User: The target is cytoplasmic dynein light chain 1 from Debaryomyces hansenii: MSEKEQEPILKASDLPEEMQTRIFELSNEAVSNYKIEKDIATYLKKELDQLYGATWHVIVGKSFGSYVTHEQGFFTYFYIGQLAFLIFKSG

The starting design is an 87-residue minibinder: MSEAAEEKIEEVVKELAEEFRPSAIFYFPAEYEEDDESIVYVFYVLKFPDGSVKVFLLEFNEDSGDYELEETDFDEGYALVSEIQNQ

Co-folded model of the target and the binder:
């Protein structure tokens, strides 16, 4: 039974387009390999730290809200299905 | 979650935005119920233009209306809310 990748729904991002695309690919891979939200977040953080340097933070949850006044600082916020992803670099 | 909790969540967003002037606030509620108490925990992440963050945890008792808001760190706050959401 083929399981089609769910198309990410981008809510906000100030990442370069190629980085955003790579993050979508990694996120779809993480969802297909891990079922626990914390494991998904851990996988993504490790991959991003390795690809783009430390320090990345990843939050994966079923619902959360946002308030955005200025979009700066290497973050992306998107959905894959019912899972919300907040990924940003600090430091 | 109750209308009172939703109102409190929005009130806190506005207060944090006014006090700290972050570029973004993200918040993650988790509902906890035990022994006839209904508590909402909300993990707030304030992201600043210089790349720094501040993190706050709201504890709101839906039954009494009592609440506490305190600054915490990212790993502690996320661990608590994630644990509650996975119950």
């Amino acid at each position: 039974m083929s399981e089609k990748e769910q198309e990410p729904i981008l809510k906000a991002s100030d990442l370069p387009e190629e980085m955003q695309t790579r993050i979508f690919e990694l996120s779809n891979e993480a969802v297909s390999n891990y079922k626990i939200e914390k494991d998904i977040a851990t996988y993504l953080k490790k991959e991003l730290d390795q690809l783009y340097g430390a320090t990345w933070h990843v939050i994966v949850g079923k619902s959360f809200g946002s308030y955005v006044t200025h979009e700066q600082g290497f973050f992306t916020y998107f959905y894959i299905g019912q899972l919300a992803f907040l990924i940003f670099k600090s430091g | 979650m109750s209308e009172a909790a939703e109102e409190k969540i929005e009130e806190v967003v506005k207060e944090l935005a006014e006090e700290f002037r972050p570029s973004a606030i993200f918040y993650f509620p988790a509902e906890y119920e035990e022994d006839d108490e209904s508590i909402v925990y909300v993990f707030y992440v304030l992201k600043f233009p210089d790349g720094s963050v501040k993190v706050f945890l709201l504890e709101f008792n839906e039954d009494s209306g009592d609440y506490e808001l305190e600054e915490t760190d990212f790993d502690e706050g996320y661990a608590l809310v994630s644990e509650i959401q996975n119950q």

How does it sit on the target?

Reply: It has no reliably predicted placement. All structures and substitution effects here are inferred by computation, not measured. Each candidate is compared with the best design so far, the reference.

User: Does Glu6Arg/Tyr27Trp/Lys47Tyr loosen the binder's hold?

Reply: No, the predicted hold becomes firmer, making this the reference. A defined pose appears: binder Trp27, in the first strand, pairs backbones with target Gly65 and lies along Gly65 to Tyr67. Binder Tyr47, in the second strand, rests against target Gly73, Phe74, Phe75 and Phe88, hydrogen-bonding to Phe74's backbone. Arg6, in the binder's first helix, makes no lasting contact. No single substitution can yet take the credit.

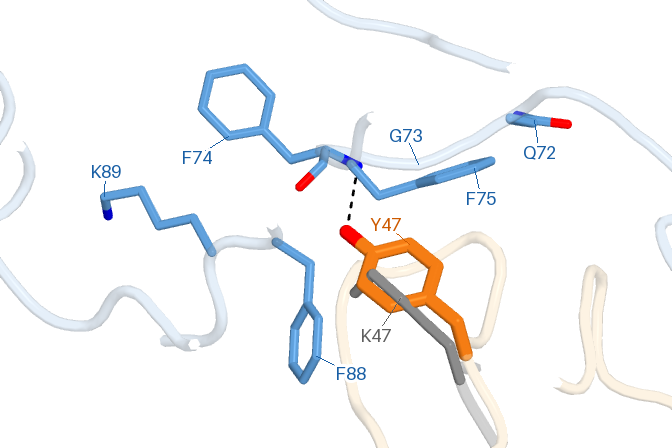
Lys47Tyr, old side chain gray and new orange, with target Gly73, Phe74, Phe75 and Phe88 in blue. The close-ups each come from a single predicted structure, whose polar contacts are dashed; the text follows the consensus of the predictions, so the two can differ.

User: What is the net effect of Phe28Met?

Reply: Essentially none is predicted, so the reference stays. At this first-strand position, flexible methionine keeps the ring's contacts with target Ile59 and Phe64 but loses Leu86, suggesting that aromaticity is dispensable.

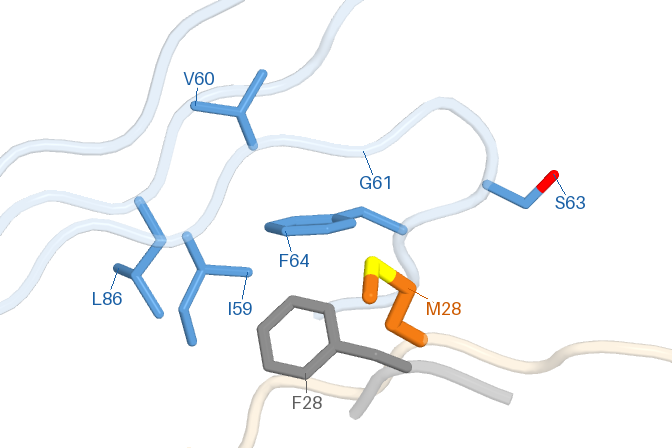
Phe28Met with target Ile59, Phe64 and Leu86.

User: Were the binder to carry Tyr47Lys, how would it fare?

Reply: Likely worse than the reference. Restoring lysine alone leaves the placement uncertain, which suggests that tyrosine suits the target's aromatic patch better than a charged chain does.

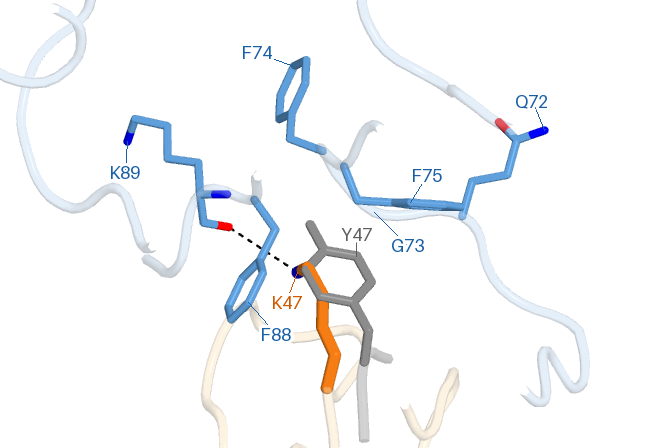
Tyr47Lys with target Phe74, Phe75 and Phe88.

User: Does Lys14Glu/Asp35Glu/Tyr47Lys weaken the hold?

Reply: No, the predicted hold is about the same, and the reference stands. Binder Lys47 now touches target Gly73 and Phe88 and hydrogen-bonds to Gly73's backbone, without reaching Phe74 or Phe75. Binder positions 14 and 35, in a helix and a loop, make no consistent contact before or after, so the contacts leave unexplained why lysine is tolerated here.

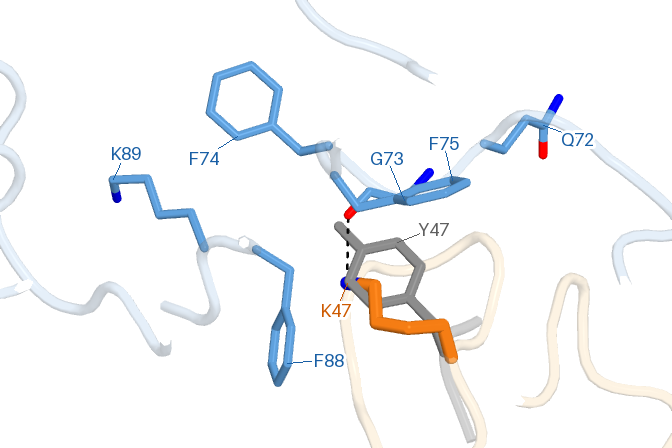
Tyr47Lys with target Gly73 and Phe88.

User: What does Pro22Leu/Phe26Asn/Tyr78Trp do to binding overall?

Reply: A net loss is predicted, with no dependable pose. In the reference, the backbone of binder loop residue Pro22 hydrogen-bonds to target Thr69, first-strand Phe26 nestles against target Ser66, Phe75, Tyr77 and Leu86, and second-helix Tyr78 meets target Ile59 and Val60. Putting polar asparagine in a largely hydrophobic site is a plausible cause, though it is not isolated.

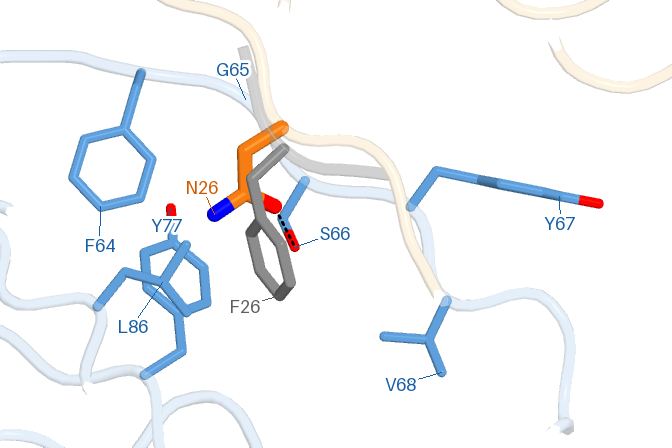
Phe26Asn with target Ser66, Tyr77 and Leu86.

User: How would a candidate with Pro22Ala/Phe28Met/Val53Thr compare?

Reply: Likely on par with the reference, which stays. Alanine preserves the backbone bond to target Thr69, methionine again meets target Ile59 and Phe64, and threonine, similar in shape to valine, still touches target Phe88 from the third strand.

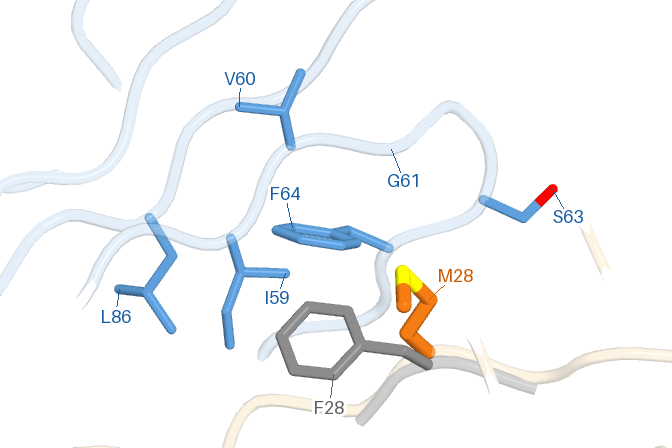
Phe28Met with target Ile59 and Phe64.

User: Does Phe74Met in the binder reduce its grip?

Reply: No, the modelled grip is essentially unaffected, and the reference remains. From the second helix, phenylalanine covers target His57, Ile59 and Phe88. Methionine retains only Phe88, so the fuller coverage appears optional.

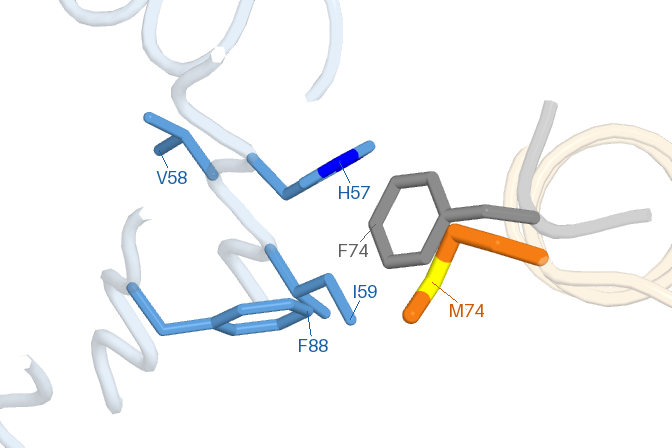
Binder Phe74Met with target His57, Ile59 and Phe88.

User: What is the net result of Ser23Asn/Ile25Tyr/Phe43Trp?

Reply: A predicted loss in binding, with the placement unresolved. In the reference, binder Ser23 pairs backbones with target Thr69 and His70, as Ile25 does with target Tyr67, while second-strand Phe43 touches target Ile59. All three replacements are bulkier and might disturb the strand pairing or nearby packing, but their effects cannot be separated.

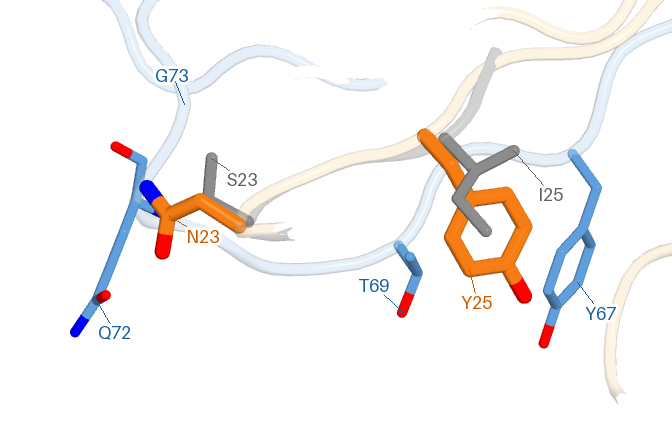
Ser23Asn/Ile25Tyr, with the old binder overlaid on the new pose, beside target Tyr67, Thr69 and Gln72.

User: How would the binder fare with Phe74Trp?

Reply: Likely level with the reference, so phenylalanine stays. The larger ring reaches the same target residues, His57, Ile59 and Phe88, while some packing elsewhere is lost. Extra bulk seems to buy nothing.

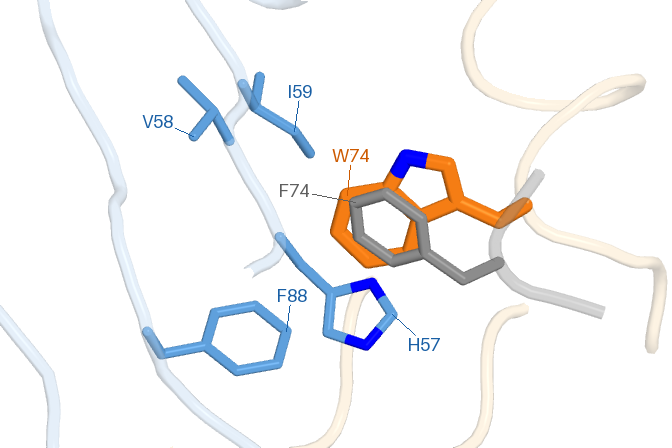
Binder Phe74Trp with target His57, Ile59 and Phe88.

User: Does Trp27Phe loosen the hold?

Reply: No, the computed hold is about the same, and the reference keeps tryptophan. The smaller ring loses target Tyr67 but retains Gly65 and Ser66. The backbone pairing with Gly65 also survives, and may matter more than ring size.

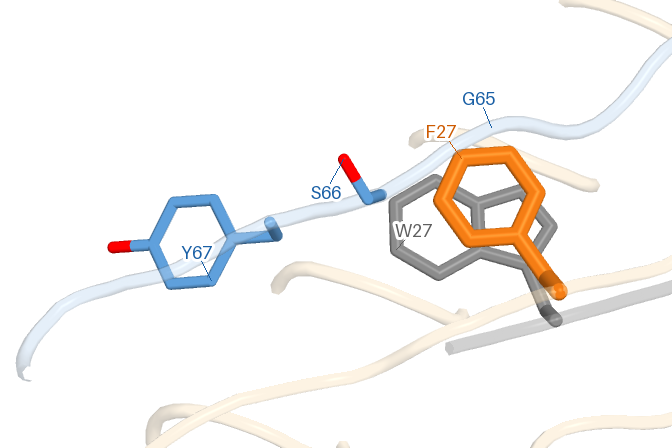
Trp27Phe with target Gly65, Ser66 and Tyr67.

User: What net effect does Pro29Tyr have?

Reply: A slight predicted gain, and this becomes the reference. Both residues touch target Ser63 from the first strand, but tyrosine also pairs backbones with it. Proline lacks an amide hydrogen, so replacing it plausibly extends the pairing. Binder Gln85 also gains a hydrogen bond to the backbone of target Lys62.

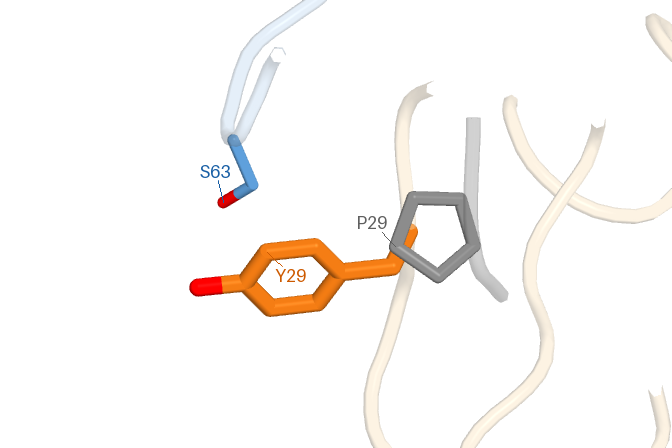
Pro29Tyr with target Ser63.

User: Were the binder to carry Ala24Val/Trp27Asn/Gln85Asp, how would it do?

Reply: Likely slightly worse than the reference. Valine keeps alanine's first-strand contact with target Val68. Asparagine still pairs with target Gly65 but gives up Ser66 and Tyr67. In the second helix, aspartate loses the bond to target Lys62 and brings a like charge near target Glu37. Either reduced packing or repulsion could contribute.

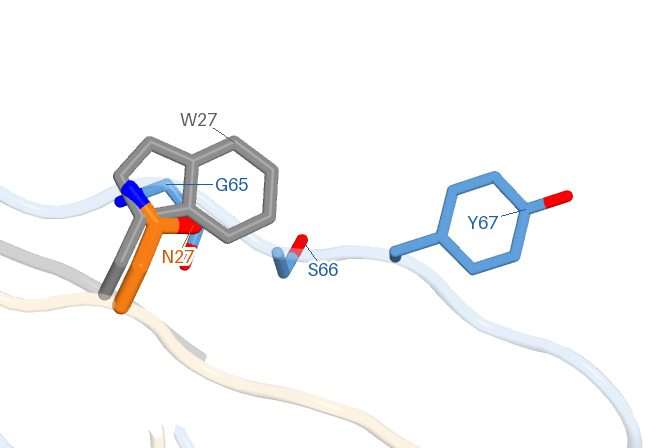
Trp27Asn with target Gly65, Ser66 and Tyr67.

User: Does Tyr78Trp alone reduce the hold?

Reply: Yes, the predicted hold is reduced. Tryptophan keeps target Ile59 and adds Gly61, but loses the hydrogen bond to Val60's backbone, and binder Phe43 parts from target Ile59. Tyrosine's hydroxyl and smaller ring probably fit better.

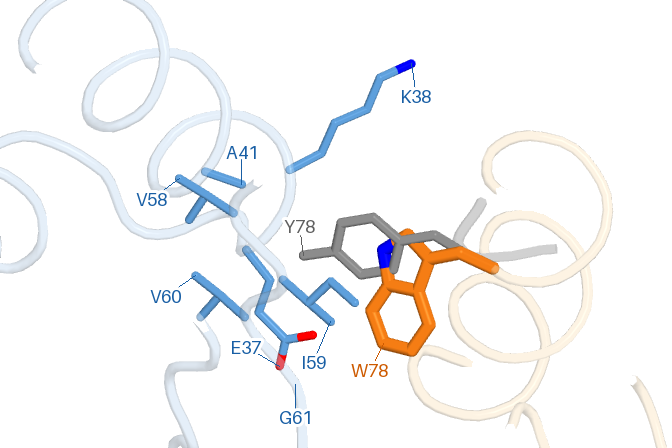
Tyr78Trp with target Ile59, Val60 and Gly61.

User: What is the net effect of Phe28Leu?

Reply: A large predicted gain, making this the reference. Leucine keeps target Phe64 and trades Ile59 for Gly61. Binder Phe26 now reaches target Phe64 and binder Asn86 hydrogen-bonds to target Glu37, while binder Pro22 loses its bond to target Thr69. A compact, branched side chain may seat better than phenylalanine or the methionine tried on an earlier reference. However, each new contact also appears in candidates that do not improve, so contacts alone do not explain the gain.

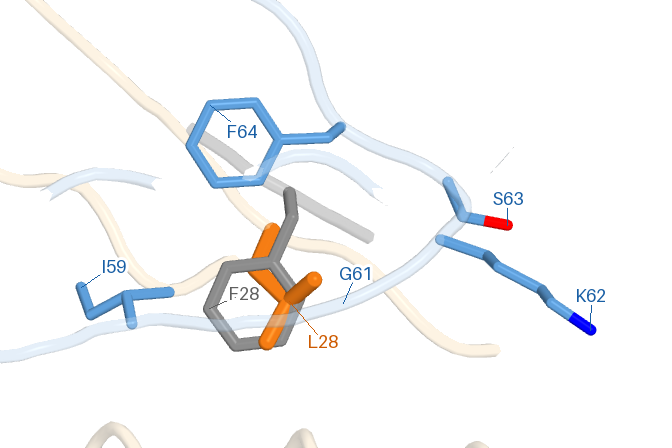
Phe28Leu with target Ile59, Gly61 and Phe64.

User: How would Tyr47Gln fare?

Reply: Likely worse than the reference. Glutamine still meets target Phe75 and Phe88 but loses Gly73 and the bond to target Phe74's backbone. Tyrosine's rigid ring may be better at packing while positioning a hydrogen bond.

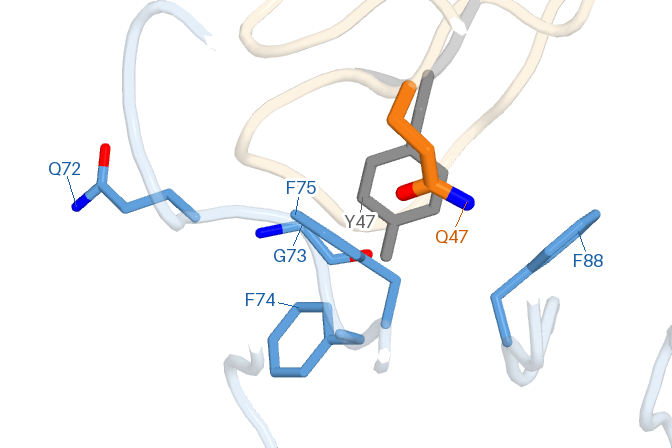
Tyr47Gln with target Gly73, Phe74, Phe75 and Phe88.

User: Does Phe26Ala/Trp27Phe/Tyr29Ile weaken the hold?

Reply: Yes, the predicted hold is greatly reduced, and no trustworthy pose remains. In the reference, binder Phe26 contacts target Phe64, Ser66, Val68, Phe75, Tyr77 and Leu86, while binder Trp27 and Tyr29 pair with target Gly65 and Ser63. Since Trp27Phe alone is tolerated in an earlier reference, emptying the Phe26 site is the main suspect, although Tyr29Ile may contribute.

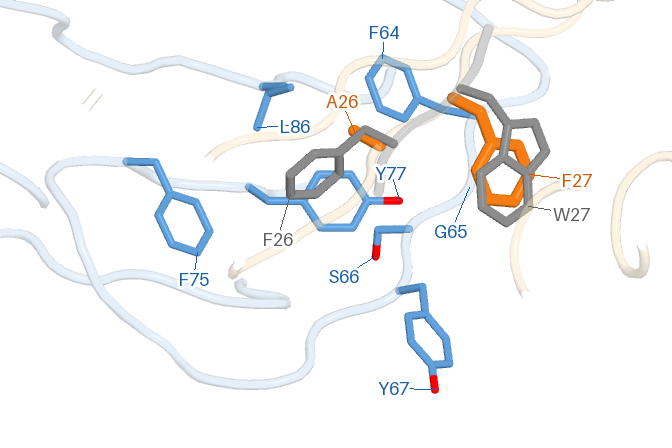
Phe26Ala/Trp27Phe with target Phe64, Tyr67, Phe75, Tyr77 and Leu86.

User: Which design is best overall?

Reply: The one carrying Glu6Arg/Tyr27Trp/Phe28Leu/Pro29Tyr/Lys47Tyr: MSEAAREKIEEVVKELAEEFRPSAIFWLYAEYEEDDESIVYVFYVLYFPDGSVKVFLLEFNEDSGDYELEETDFDEGYALVSEIQNQ

It is predicted to bind far better than the start, with moderate confidence in its interface.

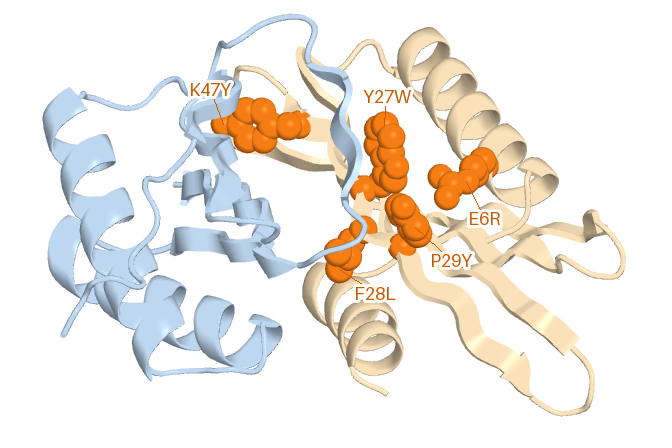
The final complex, target pale blue and binder pale orange, with side chains that differ from the start as orange spheres.

User: What does this target want from a binder?

Reply: The predictions favor a strand whose backbone, at binder positions 23, 25, 27 and 29, pairs along target Ser63 to His70. On that strand, they favor phenylalanine at 26 to fill the hydrophobic site, an aromatic ring at 27, leucine at 28 and, slightly, tyrosine over proline at 29.

Around it, they favor binder tyrosines 47 and 78, which combine packing with hydrogen bonds to the target backbone at Phe74 and Val60. Binder position 74 accepts several large hydrophobic side chains.

They disfavor tryptophan at binder position 78 and glutamine at 47, where lysine is tolerated only alongside other substitutions. Less certainly, because these come in combinations, they disfavor small or polar residues at 26, added bulk at 23, 25 and 43, and a negative charge at 85 beside target Glu37.